# Side-chain recognition of a Nitrospirota nucleotidyltransferase by a minibinder

A binding site made of an exposed helix and its flanking loops poses a mixed chemical problem. Nonpolar side chains favor burial, whereas charged groups and unpaired backbone groups need partners to replace the water they lose. The target here, a nucleotidyltransferase from Nitrospirota, presented such a site to a 67-residue helical minibinder. All structures and binding changes were computed, reflecting how a structure prediction model judged each interface, and none was measured.

Target sequence: MLIEDIKKALRIVNDMEKKGIIGRHAIGGSIGAIYWTEPFATKDLDLFLQLPVSREGGILLMPFFGYLIKRGYNVSGQYIQIGELMVDFIGVYNPLTEEALDQSIEVSVYGIDTHVLRPEYLLAIALQTGRLQDLRKVEKLYQESDLDEEYLDSIINRHNLVRKWNGFKKKYL

Starting binder sequence: MSEEDKRFARAKLKEALELKEKFKTATDGERAQIYRRMDRIFMGFVKRGLLEMALKVYLTFEEVKKL

A model of the two together, with the target as the first chain:
């Protein structure tokens, strides 16, 4: 059930990418973290993506949401529901998330080609967001994902996260 | 639908149809403005949870793209 819901979501986003309705996408958030770590329960799928840009350079939302609504999906804020899965579409919104998407890794998830954010970027994004649930992801990724610490440090420095990272390490590590 | 939602829907669907007609003789600059205006109408319906009306605007937009 949940696996089939994830597969359906990935087929939809792959189709939107193929049709130019969005640019590249990548799995982030909790399911992205599960890819790199020990499994934990979640019903949320976070998909980072490039949103469509008009000829004037502005972002138009109608091509993206209209596609989903025409196919019968119930759009609530930034979410759709596919079976029991809540799919959150996250347009990249700052240099960190743009870089994360750009550096995402091609993978196969349940036999469907997609991208996943690197564990170093998942960590940095969660650290930047800084809510309690995000900090649990930071801890889990740091302890379990075999990430490249030098690469992580470069991201931390480049995106002005040194103070947050030192604070996290002092309090939780 | 609330009476407020009905008034919103009538006004905005009328505007979307007027934009479709303007598109037929629009310059490239005017077409860009029409797309942006239709996008705003569409998102107005989405924010109100009026997805059937949002779909009507989207389908109007698809017709405009064929012109």

The binder's second and third helices faced the target helix containing Leu61 to Lys70, along with the loops on either side. All mutations were in the binder, and each variant was built from, and compared with, the best design so far.

## 1. Phe42Gly

Against the starting design, Phe42Gly likely lost heavily on binding. Phe42, on the binder's second helix, had rested against target Met62, Phe65, Gly66 and Ile69, and without it the binder could not be placed reliably. Because target Gly66 has no side chain, it presumably left a hollow for the ring. Glycine would leave that space empty and also tends to destabilize helices.

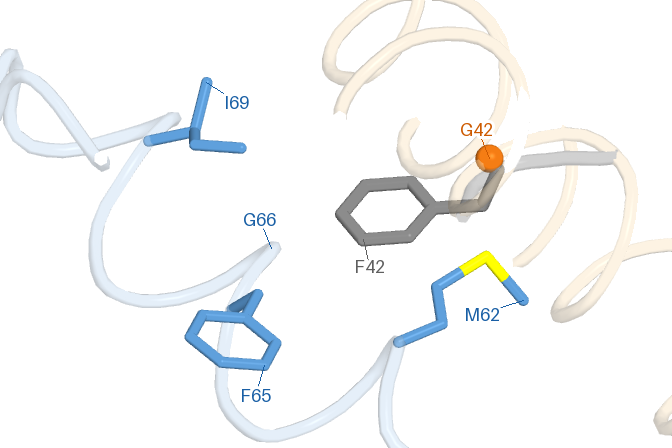
Phe42Gly is overlaid on the earlier design's pose, with the old residue in gray, the new one in orange, and target Met62, Phe65, Gly66 and Ile69 in blue. Throughout, dashed lines are the polar contacts of just the one model drawn; the text counts only contacts that most of the models share.

## 2. Phe42Leu

The computed outcome of Phe42Leu was strongly negative for binding, and again no dependable arrangement emerged. Leucine is nonpolar and suits a helix, so those properties alone seemed insufficient. It probably could not cover the patch between target Met62 and Ile69 as a broad, flat ring did.

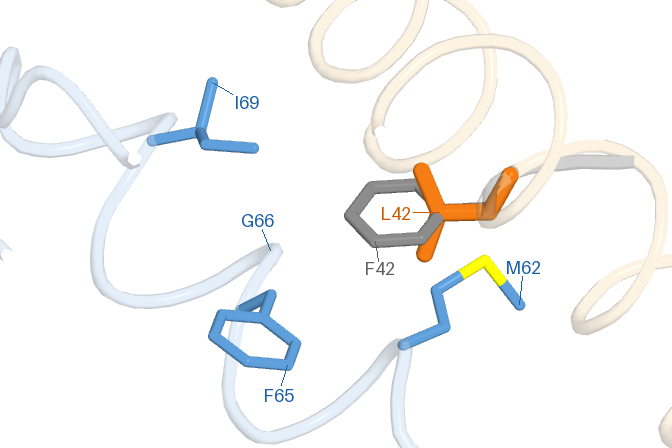
Phe42Leu is superposed on the earlier design's pose beside target Met62, Phe65, Gly66 and Ile69.

## 3. Val46Tyr and Leu55Val

With Val46Tyr and Leu55Val, the binder was expected to bind less tightly. On the second helix, Val46 had only grazed target Ile69 and Val75, whereas tyrosine reached Phe65, Val75 and Gly77 and hydrogen-bonded to the Gly77 backbone. On the third, Val55 retained leucine's contact with target Ile69 but not Lys70. Binder Leu51 also lost touch with target Ile69 and Asn74. The gains at the loop apparently failed to offset these losses, although neither mutation could be blamed separately.

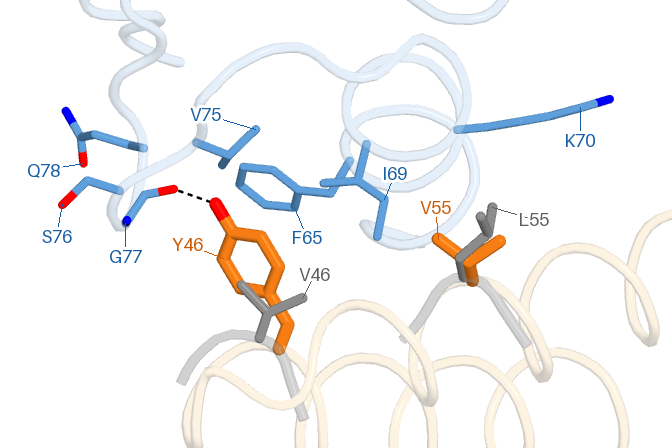
Val46Tyr and Leu55Val are shown with target Phe65, Ile69, Lys70 and Val75 through Gln78.

## 4. Leu55Ala and Glu62Trp

Leu55Ala with Glu62Trp likely fell far behind the starting design on binding, and the geometry of the complex became uncertain. Alanine removed most of a side chain that had met target Ile69 and Lys70. Tryptophan added bulk on the same helix, where binder Glu62 had no persistent partner. Lost nonpolar coverage was a plausible cause, but crowding could also have contributed.

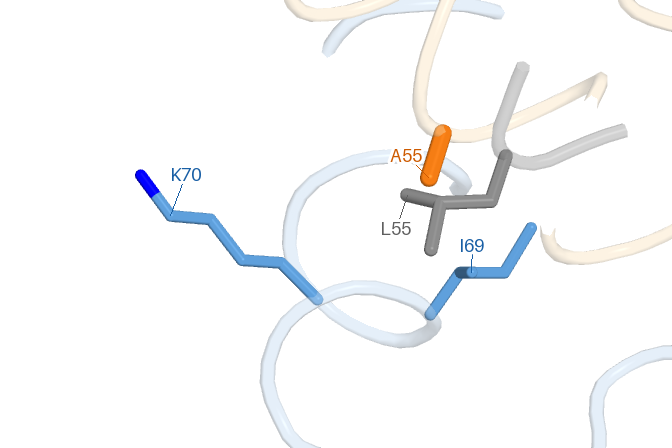
Leu55Ala is shown with target Ile69 and Lys70.

## 5. Ala54Val

Ala54Val was computed to be strongly unfavorable for binding. Ala54, on the binder's third helix, had only brushed target Ile69, yet the variant had no reliable placement. That faint contact did not explain so large an effect. Valine, which branches close to the backbone, may have crowded the binder's own helices.

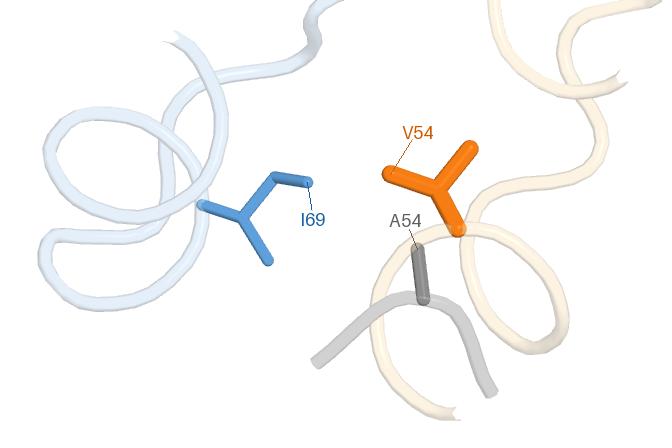
Ala54Val is shown beside target Ile69.

## 6. Arg31Lys

With Arg31Lys, the binder was expected to bind about as tightly as before. Neither residue made lasting contact with the target from this position on the second helix, and the positive charge was conserved. The starting design remained the best design so far.

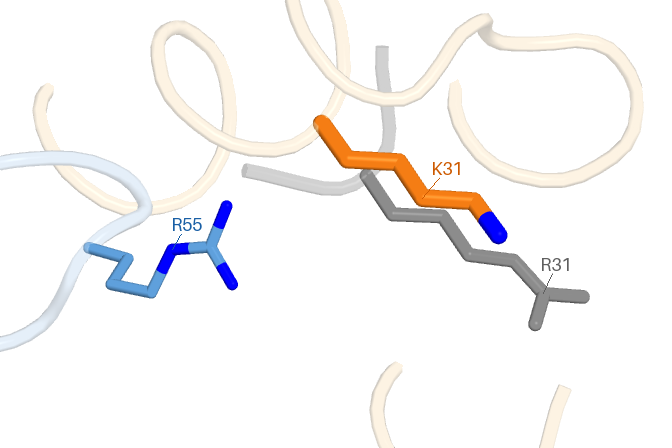
Arg31Lys is shown with target Arg55.

## 7. Asp39Tyr and Tyr58Leu

Against the best design so far, Asp39Tyr with Tyr58Leu likely lost by a wide margin on binding and could not be positioned with confidence. Asp39, on the binder's second helix, had touched target Leu60 and hydrogen-bonded to the backbone of Leu61 and Met62. Tyr58, on the third, had lain across target Met62, Gly66 and Lys70. A compact polar anchor and an aromatic surface were removed together, so their costs could not be separated.

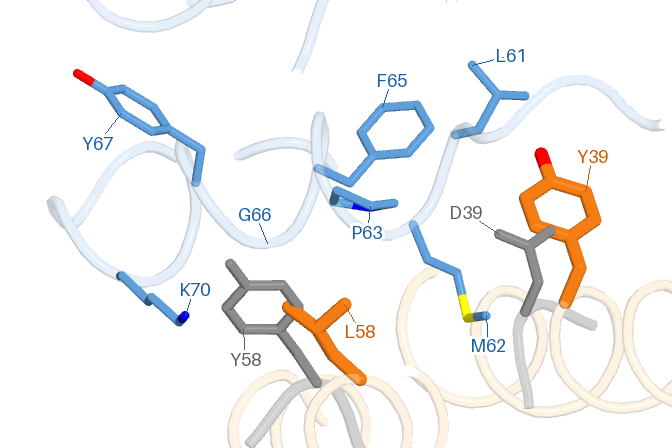
Asp39Tyr and Tyr58Leu are shown with target Leu61, Met62, Pro63, Phe65, Gly66, Tyr67 and Lys70.

## 8. Arg36Asn and Phe61Arg

The computed outcome of Arg36Asn with Phe61Arg was negative for binding. On the second helix, Asn36 hydrogen-bonded to target Glu56, where arginine had only skimmed Glu56 and Leu60. On the third, Arg61 still touched target Met62, as phenylalanine had. The contacts alone therefore did not explain the decline, though a charged side chain may have been a poorer cover for methionine.

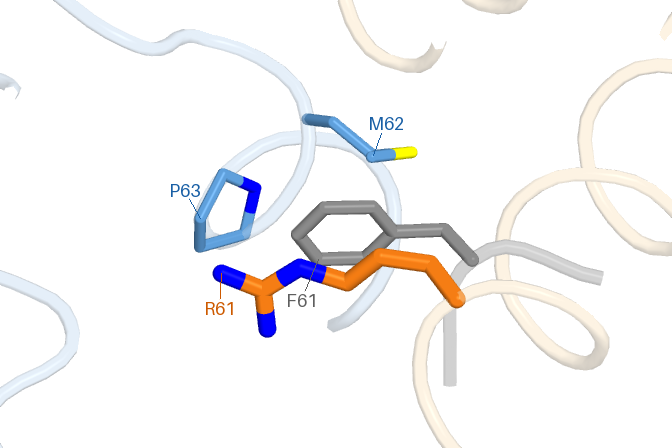
Phe61Arg is shown with target Met62 and Pro63.

## 9. Phe42Ile

With Phe42Ile, the binder was expected to bind far less tightly, and its position was unresolved. Like leucine, isoleucine offered a smaller, branched surface to target Met62, Phe65, Gly66 and Ile69. The shared result suggested that the ring's size and shape mattered more than hydrophobicity alone.

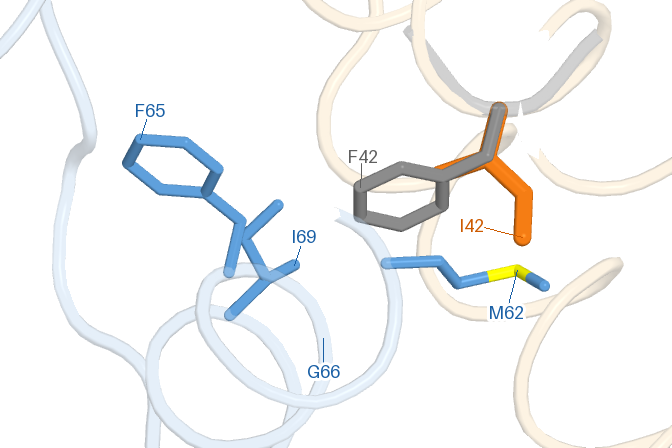
Phe42Ile is overlaid on the earlier design's pose near target Met62, Phe65, Gly66 and Ile69.

## 10. Asp39Asn

Asp39Asn likely lost to the best design so far on binding, and gave no trustworthy arrangement. Aspartate had bonded to the backbone of target Leu61 and Met62 at the start of a helix, where NH groups lack partners and negative charge is favored. Asparagine is similar in size but neutral, and swaps an acceptor oxygen for a donor group. The carboxylate therefore probably served as a helix cap.

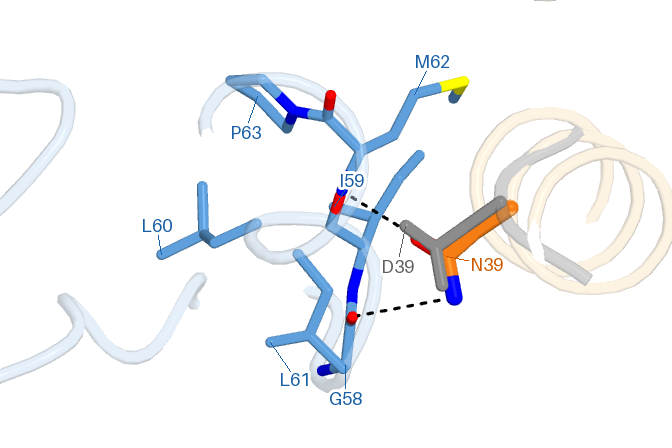
Asp39Asn is shown with target Gly58 through Pro63.

## 11. Tyr35Ile

The computed outcome of Tyr35Ile was positive for binding. Tyr35, on the binder's second helix, had made only glancing contact with target Leu60, whereas isoleucine settled against it. The compact aliphatic side chain presumably fitted this loop leucine better than the long, polar-tipped ring. This variant became the best design so far, and Ile35 was carried forward.

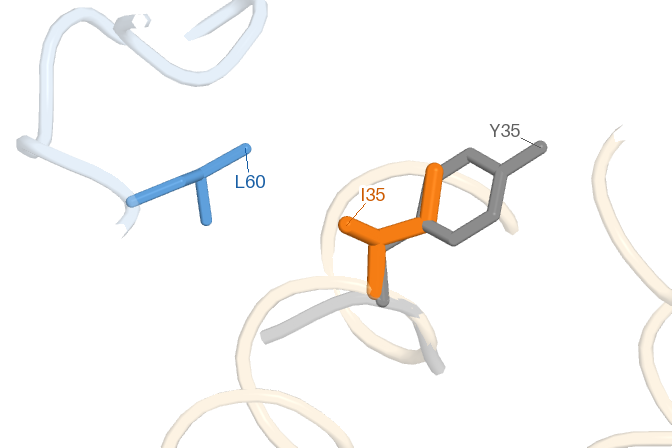
Tyr35Ile is shown beside target Leu60.

## 12. Met43Ile

With Met43Ile, the binder was expected to bind less tightly. From the second helix, Met43 had bridged target Leu61 and Phe65, but isoleucine reached only Leu61. Methionine's longer, flexible chain was probably better able to span both.

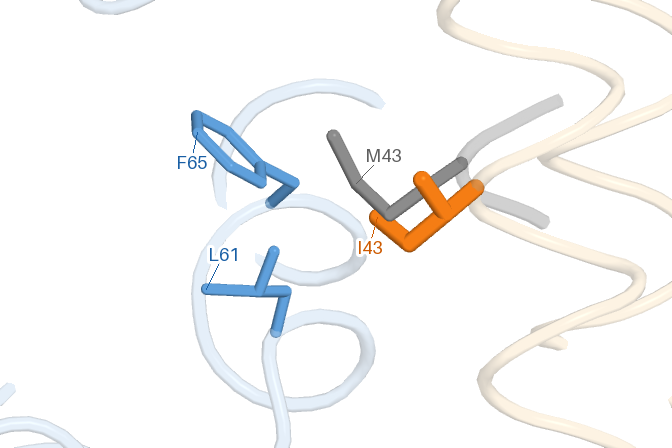
Met43Ile is shown with target Leu61 and Phe65.

## 13. Tyr58Met and Leu59Trp

Against the best design so far, Tyr58Met with Leu59Trp likely lost substantially on binding. In the Ile35 design, Tyr58 touched target Met62, Gly66, Tyr67 and Lys70, and methionine kept all but Tyr67. Trp59 gave up leucine's contact with target Lys70 without finding another.

Elsewhere, binder Phe42, Leu55 and Phe61 parted from target Gly66, Lys70 and Pro63, respectively, while binder Arg36 gained a hydrogen bond to the target Glu56 backbone. These scattered changes suggested a looser fit along the target helix, which could not be assigned to either mutation alone.

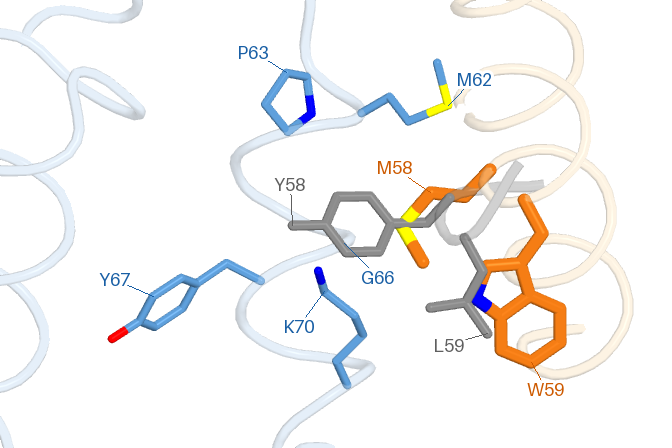
Tyr58Met and Leu59Trp are shown with target Met62, Pro63, Gly66, Tyr67 and Lys70.

## 14. Ala32Asp and Phe61Tyr

Ala32Asp with Phe61Tyr was computed to be favorable for binding. In the best design so far, Ala32 on the second helix only grazed target Arg55 and Glu56. Aspartate nestled against both and hydrogen-bonded to their backbone and to Ser54, despite the nearby negative charge of Glu56. Tyr61 preserved phenylalanine's contacts with target Met62 and Pro63, while binder Met43 lost its contact with target Phe65.

The new hydrogen bonds offered the most plausible explanation, but neither mutation was tested alone. Both were carried forward with Ile35 in the new best design so far.

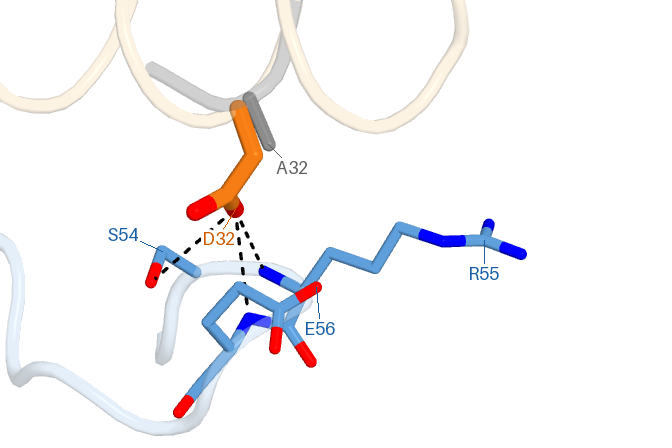
Ala32Asp is shown with target Ser54, Arg55 and Glu56.

## 15. Ile35Leu and Phe42Ile

With Ile35Leu and Phe42Ile, the binder was expected to bind far less tightly and had no well-defined placement. The pair altered the side chain facing target Leu60 and removed the ring over target Gly66. Phe42Ile alone had already produced a large predicted loss, so little could be inferred about Leu35.

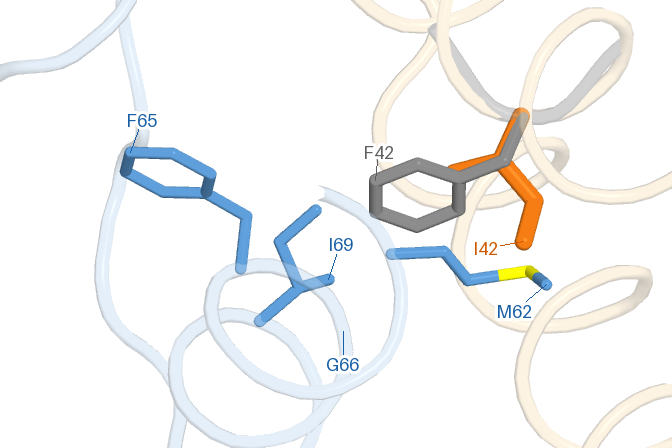
Phe42Ile is superposed on the earlier design's pose with target Met62, Phe65, Gly66 and Ile69.

## 16. Phe42Leu

Against the best design so far, Phe42Leu likely lost heavily on binding, as it had against the starting design. With the ring gone from target Met62, Phe65, Gly66 and Ile69, the arrangement was again uncertain. The added loop contacts apparently could not compensate for a poorer fit at the center.

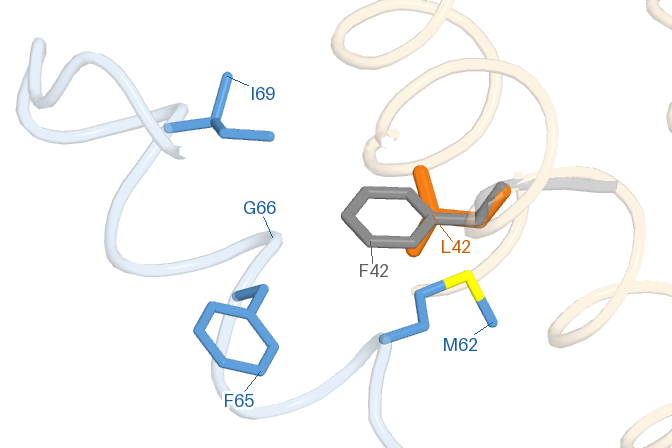
Phe42Leu is laid onto the earlier design's pose next to target Met62, Phe65, Gly66 and Ile69.

## 17. Asp39Phe

The computed outcome of Asp39Phe was strongly negative for binding, with no credible placement. Aspartate had touched target Leu60 and Met62 and bonded to the backbone of Leu61 and Met62. A phenyl ring cannot replace those hydrogen bonds and probably crowded the site. Despite its nonpolar neighbors, this position appeared to need a small, charged acceptor.

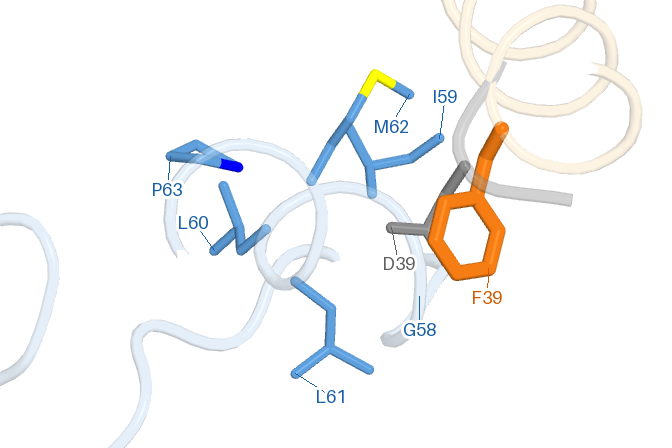
Asp39Phe is shown with target Gly58 through Pro63.

## What the target asks of a binder

The best design overall was variant 14, carrying Ala32Asp, Tyr35Ile and Phe61Tyr. Its interface was modelled with confidence, and its predicted binding was far better than that of the starting design.

Final binder sequence: MSEEDKRFARAKLKEALELKEKFKTATDGERDQIIRRMDRIFMGFVKRGLLEMALKVYLTYEEVKKL

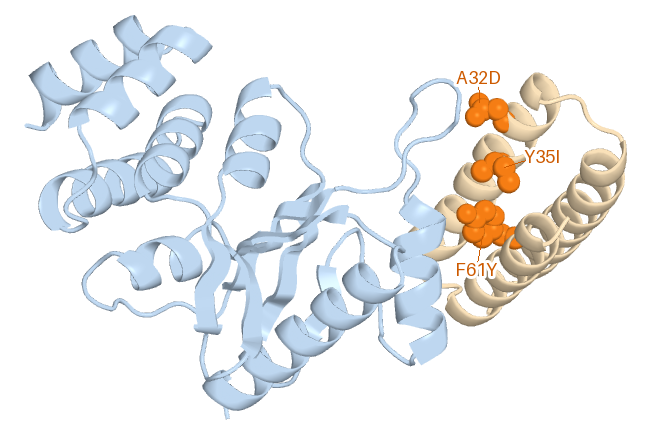
The final complex is shown with the target in pale blue, the binder in pale orange, and side chains that differ from the start as orange spheres.

The predictions favored an aromatic center beside a charged helix cap: binder Phe42 over target Gly66 and its nonpolar neighbors, and binder Asp39 at the backbone of target Leu61 and Met62. Around these, they preferred isoleucine at binder position 35 against target Leu60, methionine at 43 beside target Leu61, and alanine at 54.

Evidence elsewhere came from paired mutations or from contacts alone. The favored design placed binder Asp32 against the loop from target Ser54 to Glu56, binder Tyr58 and Tyr61 along the target helix, and binder Leu51, Leu55 and Leu59 around target Ile69 and Lys70. Modelled salt bridges joined binder Asp28 to target Arg55 and binder Glu62 to target Lys70.

The predictions argued against smaller, nonaromatic side chains at binder position 42, neutral or bulky ones at 39, and branching near the backbone at 43 and 54. Variants that shortened binder Leu55 or replaced Tyr58 also fared worse, always with a second mutation present. New hydrogen bonds alone did not ensure a predicted gain, and the variant that benefited while adding them had left the aromatic center and helix cap intact.